Client: The target is human ribosomal protein eL22-like, and the site is a patch of loops bordered by helices and a strand.

Target sequence: MAPQKDRKPKRSTWRFNLDLTHPVEDGIFDSGNFEQFLREKVKVNGKTGNLGNVVHIERFKNKITVVSEKQFSKRYLKYLTKKYLKKNNLRDWLRVVASDKETYELRYFQISQDEDESESED

Starting nanobody: EVQLLESGGGEVQPGGSLRLSCAASGFTVSDNIMSWYRQAPGKQREWVSTILPSGLTNYAESVKGRFTISRDNAKNTLYLQMSSLRAEDTAVYYCAAFGGPRGGGQLSPRVLNNYWGQGTLVTVKP

The two are predicted to dock like this:
Amino acid sequence: MAPQKDRKPKRSTWRFNLDLTHPVEDGIFDSGNFEQFLREKVKVNGKTGNLGNVVHIERFKNKITVVSEKQFSKRYLKYLTKKYLKKNNLRDWLRVVASDKETYELRYFQISQDEDESESED
Amino acid sequence: EVQLLESGGGEVQPGGSLRLSCAASGFTVSDNIMSWYRQAPGKQREWVSTILPSGLTNYAESVKGRFTISRDNAKNTLYLQMSSLRAEDTAVYYCAAFGGPRGGGQLSPRVLNNYWGQGTLVTVKP
């Protein structure tokens, strides 16, 4: 067996998921429309609509995965998702919740509202 | 009191068209998430289409390109324009409202019962 080589540099790939399952199944969220919004709004080199081969957005079932070959923060993904919810007047129904280190989920608000502050800043 | 009254169902030949209406009272259609669902005999109720307060629309893949959801805010009425109808579109169609907390209450498909109409039957003859 060959010794493990360092010839494949460990280029960081940033991978984050959005779980849209419940709102999509309930018919209030169009995952395809949201995927297109992300493609149009994600900035690469300061420009929107410029994903090229740097950022890949995939949709499988009711989940979206964003894979980036350049530095890409989970918080930037949350920001874009909140922007979409605001644009579509969905902020009264849905919030963006971290379900694990690489995944956000859309959840419905609870009646007693202790807001998105718990997720907010970081 | 919230009420939703569907109408416009009937028999139609394959390839035909129908327009369903849902007259709403007790709330403002344009302030709420409004949806159409359908239920074929022996099957689970399935989502068909939604219009958001923003006016954005979305559709189930099975009806995309054939059905159009819309609303008339002056009449407080939701519509579903159905075209190119197929036998598998045969179902009872329901109007549903999923309201937000802006009006002093919260409606949620996960937390609170949605408001539903009684349904209108659409039959596409083979």
């Amino acid at each position: 067996m060959a010794p493990q080589k360092d010839r494949k540099p460990k280029r960081s790939t940033w991978r984050f998921n959005l779980d849209l399952t419940h709102p999509v199944e309930d018919g209030i969220f169009d995952s395809g429309n949201f995927e297109q919004f992300l493609r149009e709004k994600v900035k690469v080199n300061g420009k929107t609509g410029n994903l090229g081969n740097v950022v890949h957005i995939e949709r499988f079932k009711n989940k979206i995965t964003v894979v980036s070959e350049k530095q890409f923060s989970k918080r930037y993904l949350k920001y874009l998702t909140k922007k979409y919810l605001k644009k579509n007047n969905l902020r009264d129904w849905l919030r963006v919740v971290a379900s694990d280190k690489e995944t956000y989920e859309l959840r419905y608000f609870q009646i007693s509202q202790d807001e998105d502050e718990s997720e907010s800043e970081d | 009191e919230v009420q939703l009254l569907e109408s416009g169902g009937g028999e139609v030949q394959p390839g035909g068209s129908l327009r369903l209406s849902c007259a709403a009272s007790g709330f403002t259609v344009s302030d709420n998430i409004m949806s159409w669902y359908r239920q074929a005999p022996g099957k689970q109720r399935e989502w068909v289409s939604t219009i958001l307060p923003s006016g954005l629309t979305n559709y189930a893949e099975s009806v995309k390109g054939r059905f159009t959801i819309s609303r008339d805010n002056a009449k407080n009425t939701l519509y579903l324009q159905m075209s190119s109808l197929r036998a598998e579109d045969t179902a009872v169609y329901y109007c549903a409202a999923f309201g937000g907390p802006r009006g002093g209450g919260q409606l949620s498909p996960r937390v609170l019962n949605n408001y539903w109409g009684q349904g209108t039957l659409v039959t596409v003859k083979p």

How should I read the trials?

Consultant: All structures and binding effects here are computed, not measured. Each trial is compared with the parent sequence, the best design so far. Numbering is sequential along each chain.

Client: What does leucine 52 to histidine do in the binder's CDR2?

Consultant: Computed binding is about unchanged, so the parent sequence stays. Neither version has a reliable placement on the target, leaving no contacts to compare.

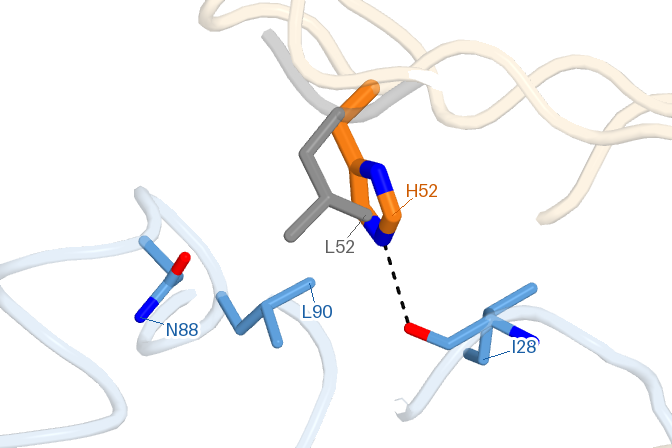
Leucine 52 to histidine, with the old side chain gray, the new one orange, and target Ile28, Asn88 and Leu90 blue. The close-ups each come from a single predicted structure, whose polar contacts are dashed; a bond that most other predictions lack is treated as absent in the text.

Client: And aspartate 31 to tyrosine in CDR1, with phenylalanine 98 to isoleucine in CDR3?

Consultant: The pair comes out level in the prediction and is not kept. One loop gains an aromatic ring and another loses one, but the binding geometry remains uncertain.

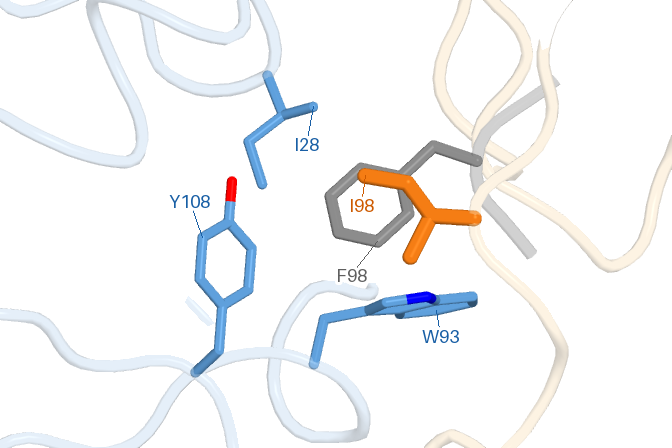
Phenylalanine 98 to isoleucine, with target Ile28, Trp93 and Tyr108.

Client: What about threonine 50 to leucine in CDR2 and arginine 110 to isoleucine in CDR3?

Consultant: Together they are expected to reduce affinity. Both replace hydrogen-bonding side chains with hydrocarbon, though without a dependable complex the cause stays open.

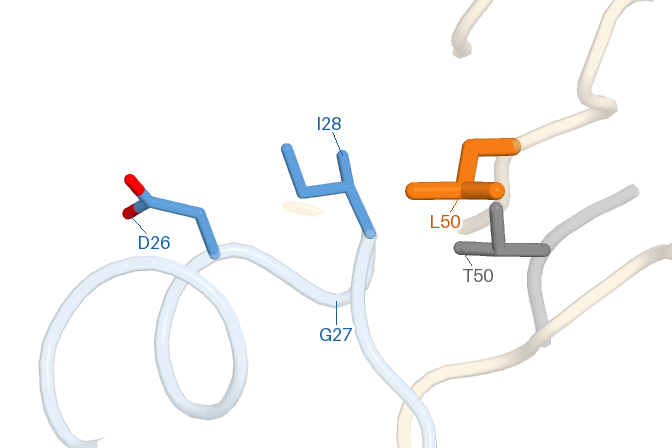
Threonine 50 to leucine, with target Asp26, Gly27 and Ile28.

Client: Suppose CDR2 takes threonine 50 to glutamine, leucine 56 to serine and asparagine 58 to arginine.

Consultant: Computed binding goes down, and the start remains the parent sequence. Both setbacks so far replace binder Thr50, but neither isolates it or offers trustworthy contacts.

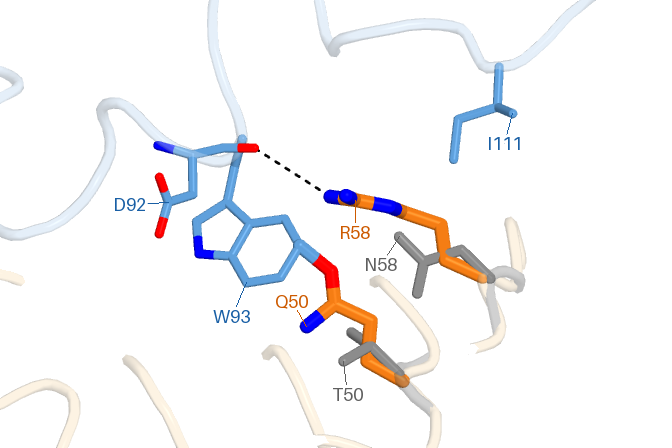
Asparagine 58 to arginine and threonine 50 to glutamine, with target Asp92, Trp93 and Ile111, the old binder overlaid on the new pose.

Client: How does glycine 100 to serine fare in CDR3?

Consultant: It is expected to enhance affinity and joins the parent sequence. The previously unsettled binder now has a defined placement, with its Ser100 against target Trp93. Serine adds a small side chain and restricts the backbone more than glycine, so it may both supply a contact and steady the loop.

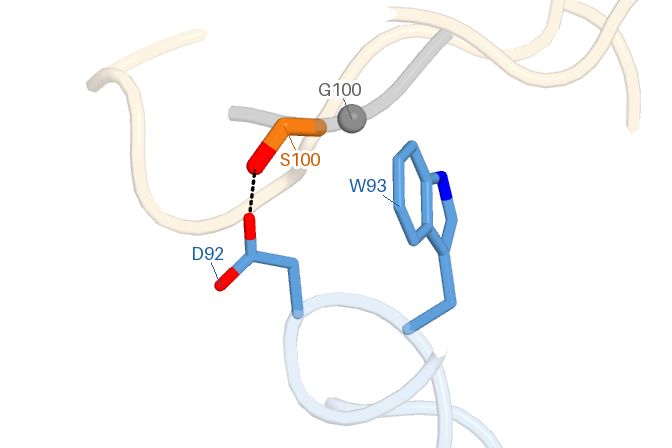
Glycine 100 to serine, with target Asp92 and Trp93.

Client: What follows from proline 53 to valine in CDR2 and proline 109 to threonine in CDR3?

Consultant: Computed binding goes up, and both carry forward. Binder Pro53 rests against target Asn89 and Trp93, while valine keeps only Trp93. Position 109 trades a glancing contact with target Gln113 for one with Ile111.

The binder also shifts. Its Tyr37 now hydrogen-bonds to target Asp26, and its Trp47 and Thr50 to that residue's backbone, at the cost of Thr50's bond to target Gly27 and CDR2 packing against target Asn88 and Leu90. The benefit may lie in this reseating, though neither edit can be credited alone.

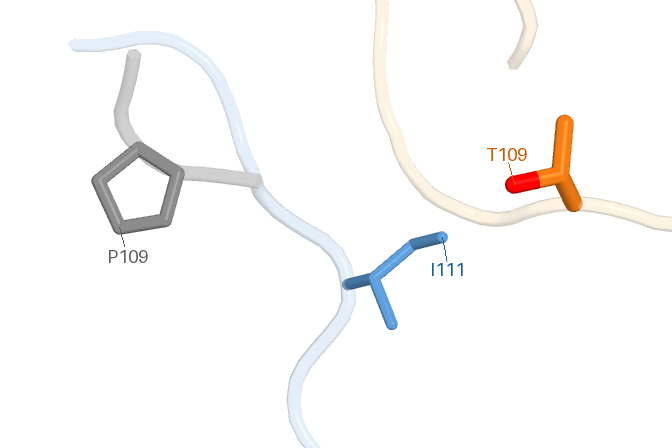
Proline 109 to threonine, with target Ile111, the old binder overlaid on the new pose.

Client: Consider asparagine 32 to arginine in CDR1 and serine 108 to proline in CDR3.

Consultant: That trial comes out far behind in the prediction. Beforehand, binder Asn32 only grazes target Trp93 and binder Ser108 has no lasting contact; afterward, the complex cannot be placed reliably. A bulky charge or a stiffened backbone could be disturbing the loops.

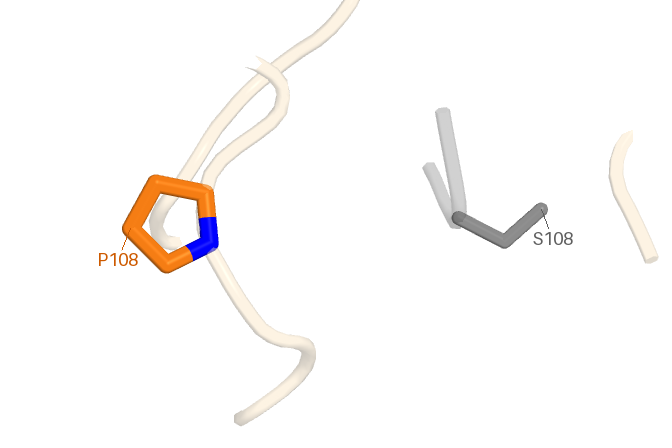
Serine 108 to proline, the old binder overlaid on the new pose.

Client: And those same edits plus glycine 99 to arginine in CDR3?

Consultant: Computed binding again falls far below the parent sequence. Binder Gly99 lightly brushes target Trp93, and putting arginine there does not restore a credible placement.

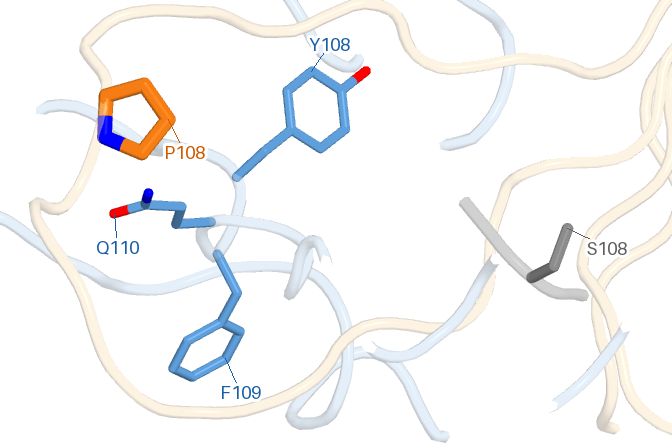
Serine 108 to proline, with target Tyr108, Phe109 and Gln110, the old binder overlaid on the new pose.

Client: What if serine 108 to proline comes with leucine 107 to arginine in CDR3 and asparagine 58 to isoleucine in CDR2?

Consultant: This comes out ahead in the prediction, and all three are kept. Binder Asn58 touches target Gly27 and hydrogen-bonds to its backbone; isoleucine instead lays a nonpolar surface along target Ile28, Phe29 and Asp30. The binder moves, regaining the Thr50 bond to target Gly27 and packing against target Asn89 and Leu90, while its Tyr37 and Trp47 lose their bonds to target Asp26.

Binder positions 107 and 108 make no persistent contact before or after, so position 58 is a plausible but unproven source of the gain. Since Pro108 is tolerated here, Arg32 becomes the likelier cause of the preceding two losses.

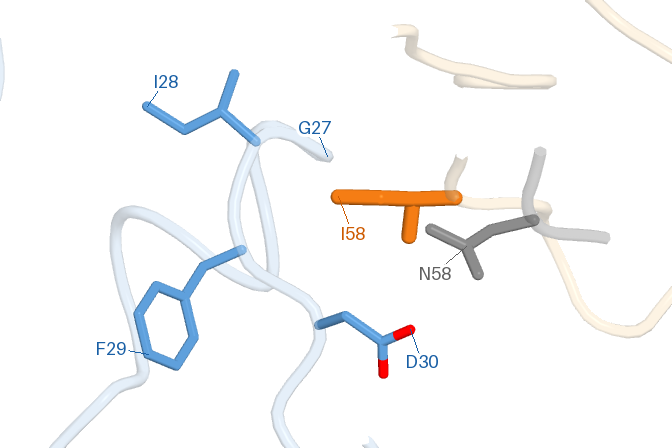
Asparagine 58 to isoleucine, with target Gly27, Ile28, Phe29 and Asp30.

Client: How about glycine 99 to arginine with serine 100 to valine?

Consultant: They are expected to reduce affinity sharply. Binder Gly99's backbone hydrogen bond to target Trp93 gives way to an arginine salt bridge with target Asp116. Valine keeps serine's contact with target Trp93 and adds Asp92. The binder shifts, however, and CDR2 loses contacts with target Trp93, Asn88 and Asn33. Larger side chains may fit this stretch poorly, even when they find new partners.

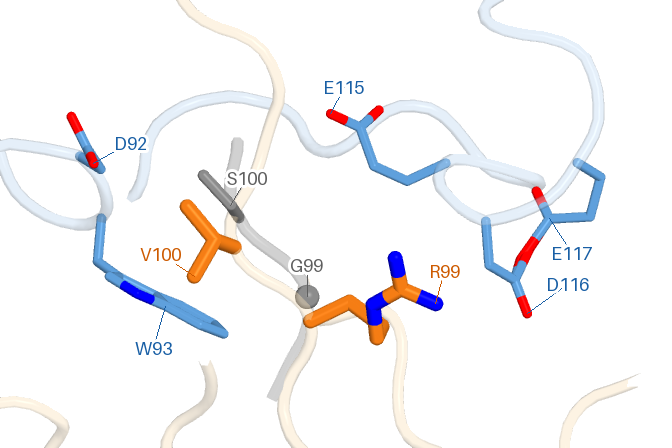
Glycine 99 to arginine and serine 100 to valine, with target Asp92, Trp93 and Asp116.

Client: In CDR2, what do serine 54 to threonine and isoleucine 58 to histidine do?

Consultant: Computed binding goes up slightly, and both enter the parent sequence. Position 54 exchanges a hydrogen bond and packing with target Asn88 for packing against Asn89. Histidine gives up isoleucine's contacts to lie against target Gly27 and hydrogen-bond to its backbone, which a flat, polar ring can reach easily because glycine has no side chain in the way. Another shift restores the bonds from binder Tyr37 and Trp47 to target Asp26, while binder Thr50 loses its bond to target Gly27. These trades may explain the small margin.

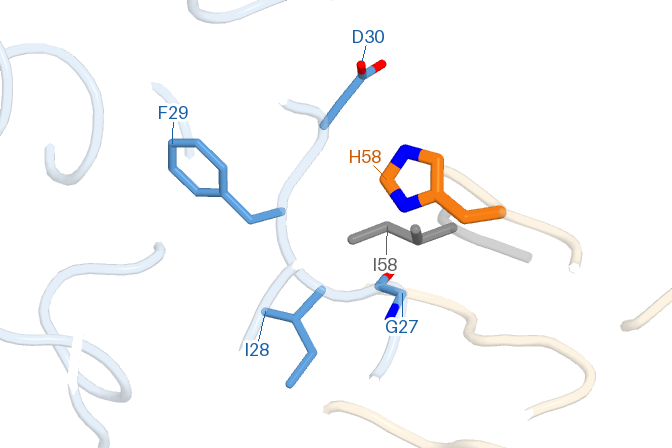
Isoleucine 58 to histidine, with target Gly27, Ile28, Phe29 and Asp30.

Client: What happens with arginine 102 to phenylalanine in CDR3?

Consultant: Predicted affinity drops steeply. Binder Arg102 hydrogen-bonds to the backbone of target Arg91, despite their like charges, and leans on target Phe109. Phenylalanine keeps the packing, but its side chain cannot make the bond. Binder Arg110 also loses its salt bridge to target Asp92 and its contact with target Trp93. Arg102 probably helps organize CDR3, and new bonds from binder Gln106 to the target's tail do not compensate.

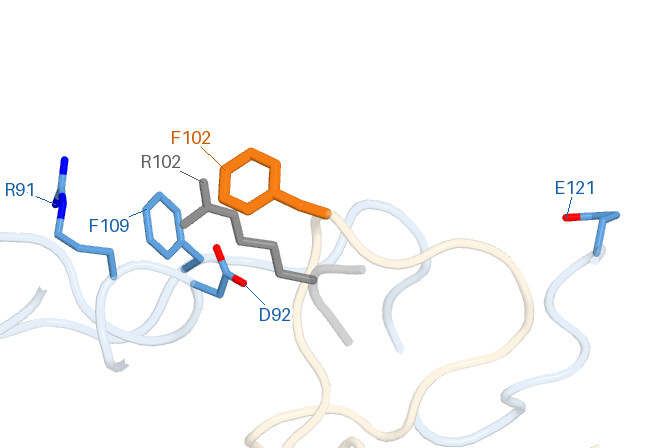
Arginine 102 to phenylalanine, with target Arg91, Asp92, Phe109 and Glu121.

Client: And aspartate 31 to phenylalanine in CDR1?

Consultant: It comes out behind in the prediction. Either side chain only skims target Trp93, so the ring finds little to cover. Elsewhere, binder Pro101 and Arg102 leave target Phe109, while Arg102 gains a salt bridge to target Asp92. These mixed changes give no clear explanation.

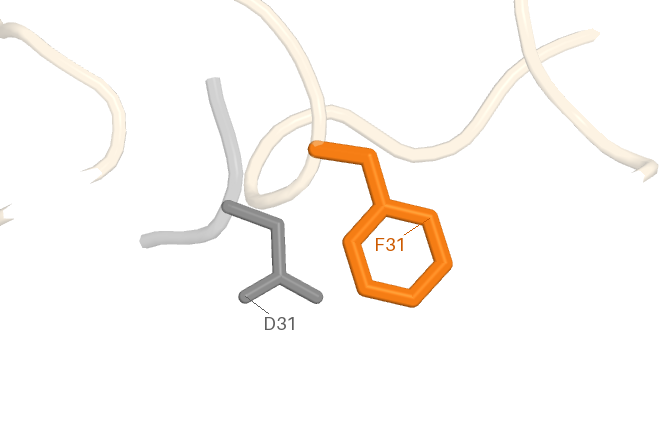
Aspartate 31 to phenylalanine, with no target residue near enough to draw.

Client: What does valine 53 to glycine do?

Consultant: Computed binding goes down. Valine sits against target Trp93, whereas glycine holds no steady contact, and the hydrogen bonds around target Asp26 and Gly27 rearrange. Losing nonpolar cover on the tryptophan, perhaps with a looser CDR2, is a reasonable explanation.

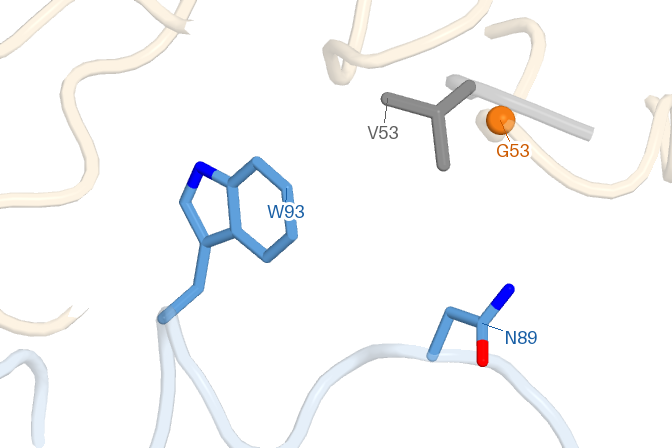
Valine 53 to glycine, with target Asn89 and Trp93.

Client: Take threonine 54 to serine, phenylalanine 98 to serine and arginine 110 to aspartate together.

Consultant: A large loss of affinity is expected, and no reliable placement remains. In the parent sequence, binder Phe98 nestles against target Asp26, Ile28 and Tyr108, a space serine could hardly fill. Binder Arg110 lies against target Trp93 and pairs with Asp92, which aspartate would tend to repel. Binder Thr54 touches target Asn89, but serine is tolerated there earlier, so suspicion falls on the two CDR3 edits.

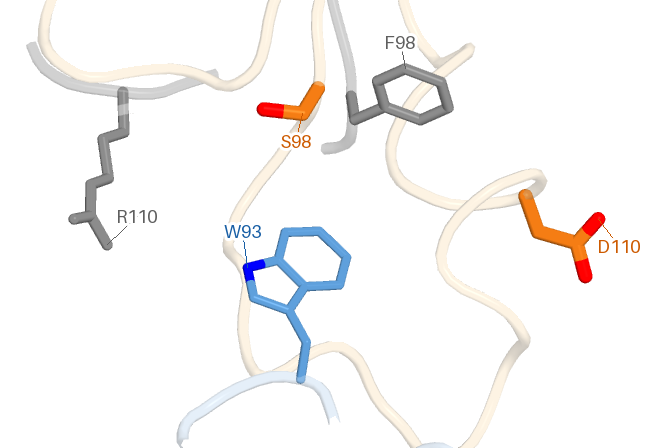
Phenylalanine 98 to serine and arginine 110 to aspartate, with target Trp93, the old binder overlaid on the new pose.

Client: How does asparagine 114 to leucine fare in CDR3?

Consultant: It is expected to reduce affinity. Neither residue holds on to the target, so the effect is presumably indirect. Although some contacts form elsewhere, binder Ser100 stops packing against target Trp93, and binder Pro101 leaves target Phe109 and Ile111.

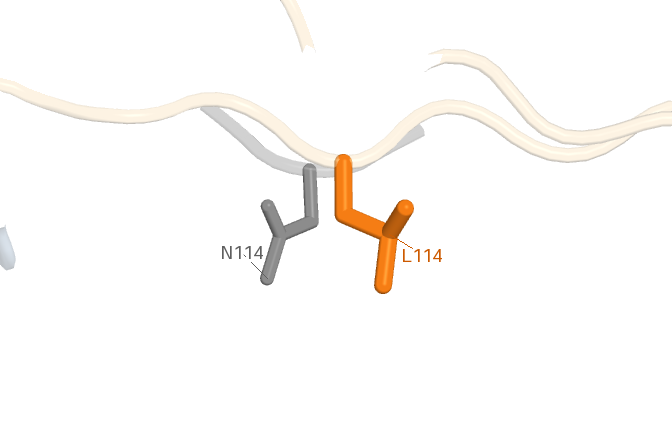
Asparagine 114 to leucine, with no target residue near enough to draw.

Client: And valine 53 to proline with serine 100 to isoleucine?

Consultant: The pair lands far behind in the prediction. Binder Val53 and Ser100 both touch target Trp93, and the serine also hydrogen-bonds to the backbone of target Asp92; after the edits, the placement is uncertain. Proline at 53 allows a defined complex earlier, which points toward isoleucine. Like valine, it is branched and lacks a hydroxyl, though neither is tried alone at 100.

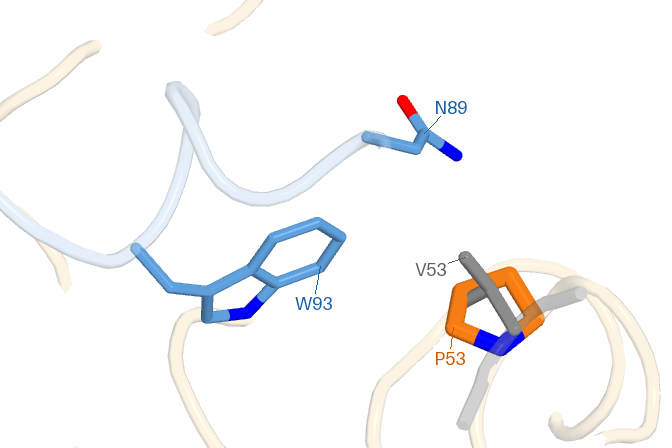
Valine 53 to proline, with target Asn89 and Trp93.

Client: Which design is best overall?

Consultant: The one combining proline 53 to valine, serine 54 to threonine, asparagine 58 to histidine, glycine 100 to serine, leucine 107 to arginine, serine 108 to proline and proline 109 to threonine. It comes out far ahead of the start in the prediction, with a confidently modelled interface.

Final sequence: EVQLLESGGGEVQPGGSLRLSCAASGFTVSDNIMSWYRQAPGKQREWVSTILVTGLTHYAESVKGRFTISRDNAKNTLYLQMSSLRAEDTAVYYCAAFGSPRGGGQRPTRVLNNYWGQGTLVTVKP

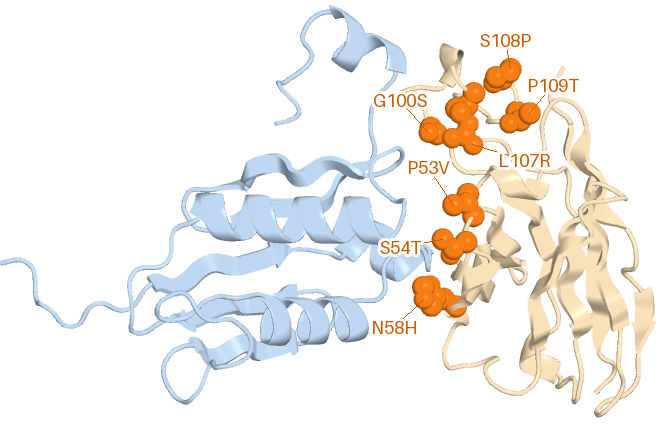
The whole final complex, with the target pale blue, the binder pale orange and side chains that differ from the start as orange spheres.

Client: So what does this target want from a binder?

Consultant: The predictions favor surrounding target Trp93 with nonpolar binder side chains at 33 and 53, a small polar serine at 100, and an arginine at 110 that also pairs with target Asp92. Binder Arg102 supplies a hydrogen bond to the backbone of target Arg91, while binder Pro101 covers target Phe109 and Ile111.

Along target Asp26 to Ile28, they favor hydrogen-bonding groups from binder Tyr37 and Trp47 in the framework and Thr50 and His58 in CDR2, beside hydrophobic packing from binder Leu52 and Phe98.

They disfavor phenylalanine at binder positions 31 and 102, glycine at 53 and leucine at 114. Less certainly, because the edits come in groups, they also argue against arginine at 32, bulk at 99 and 100, a small residue at 98 and a negative charge at 110.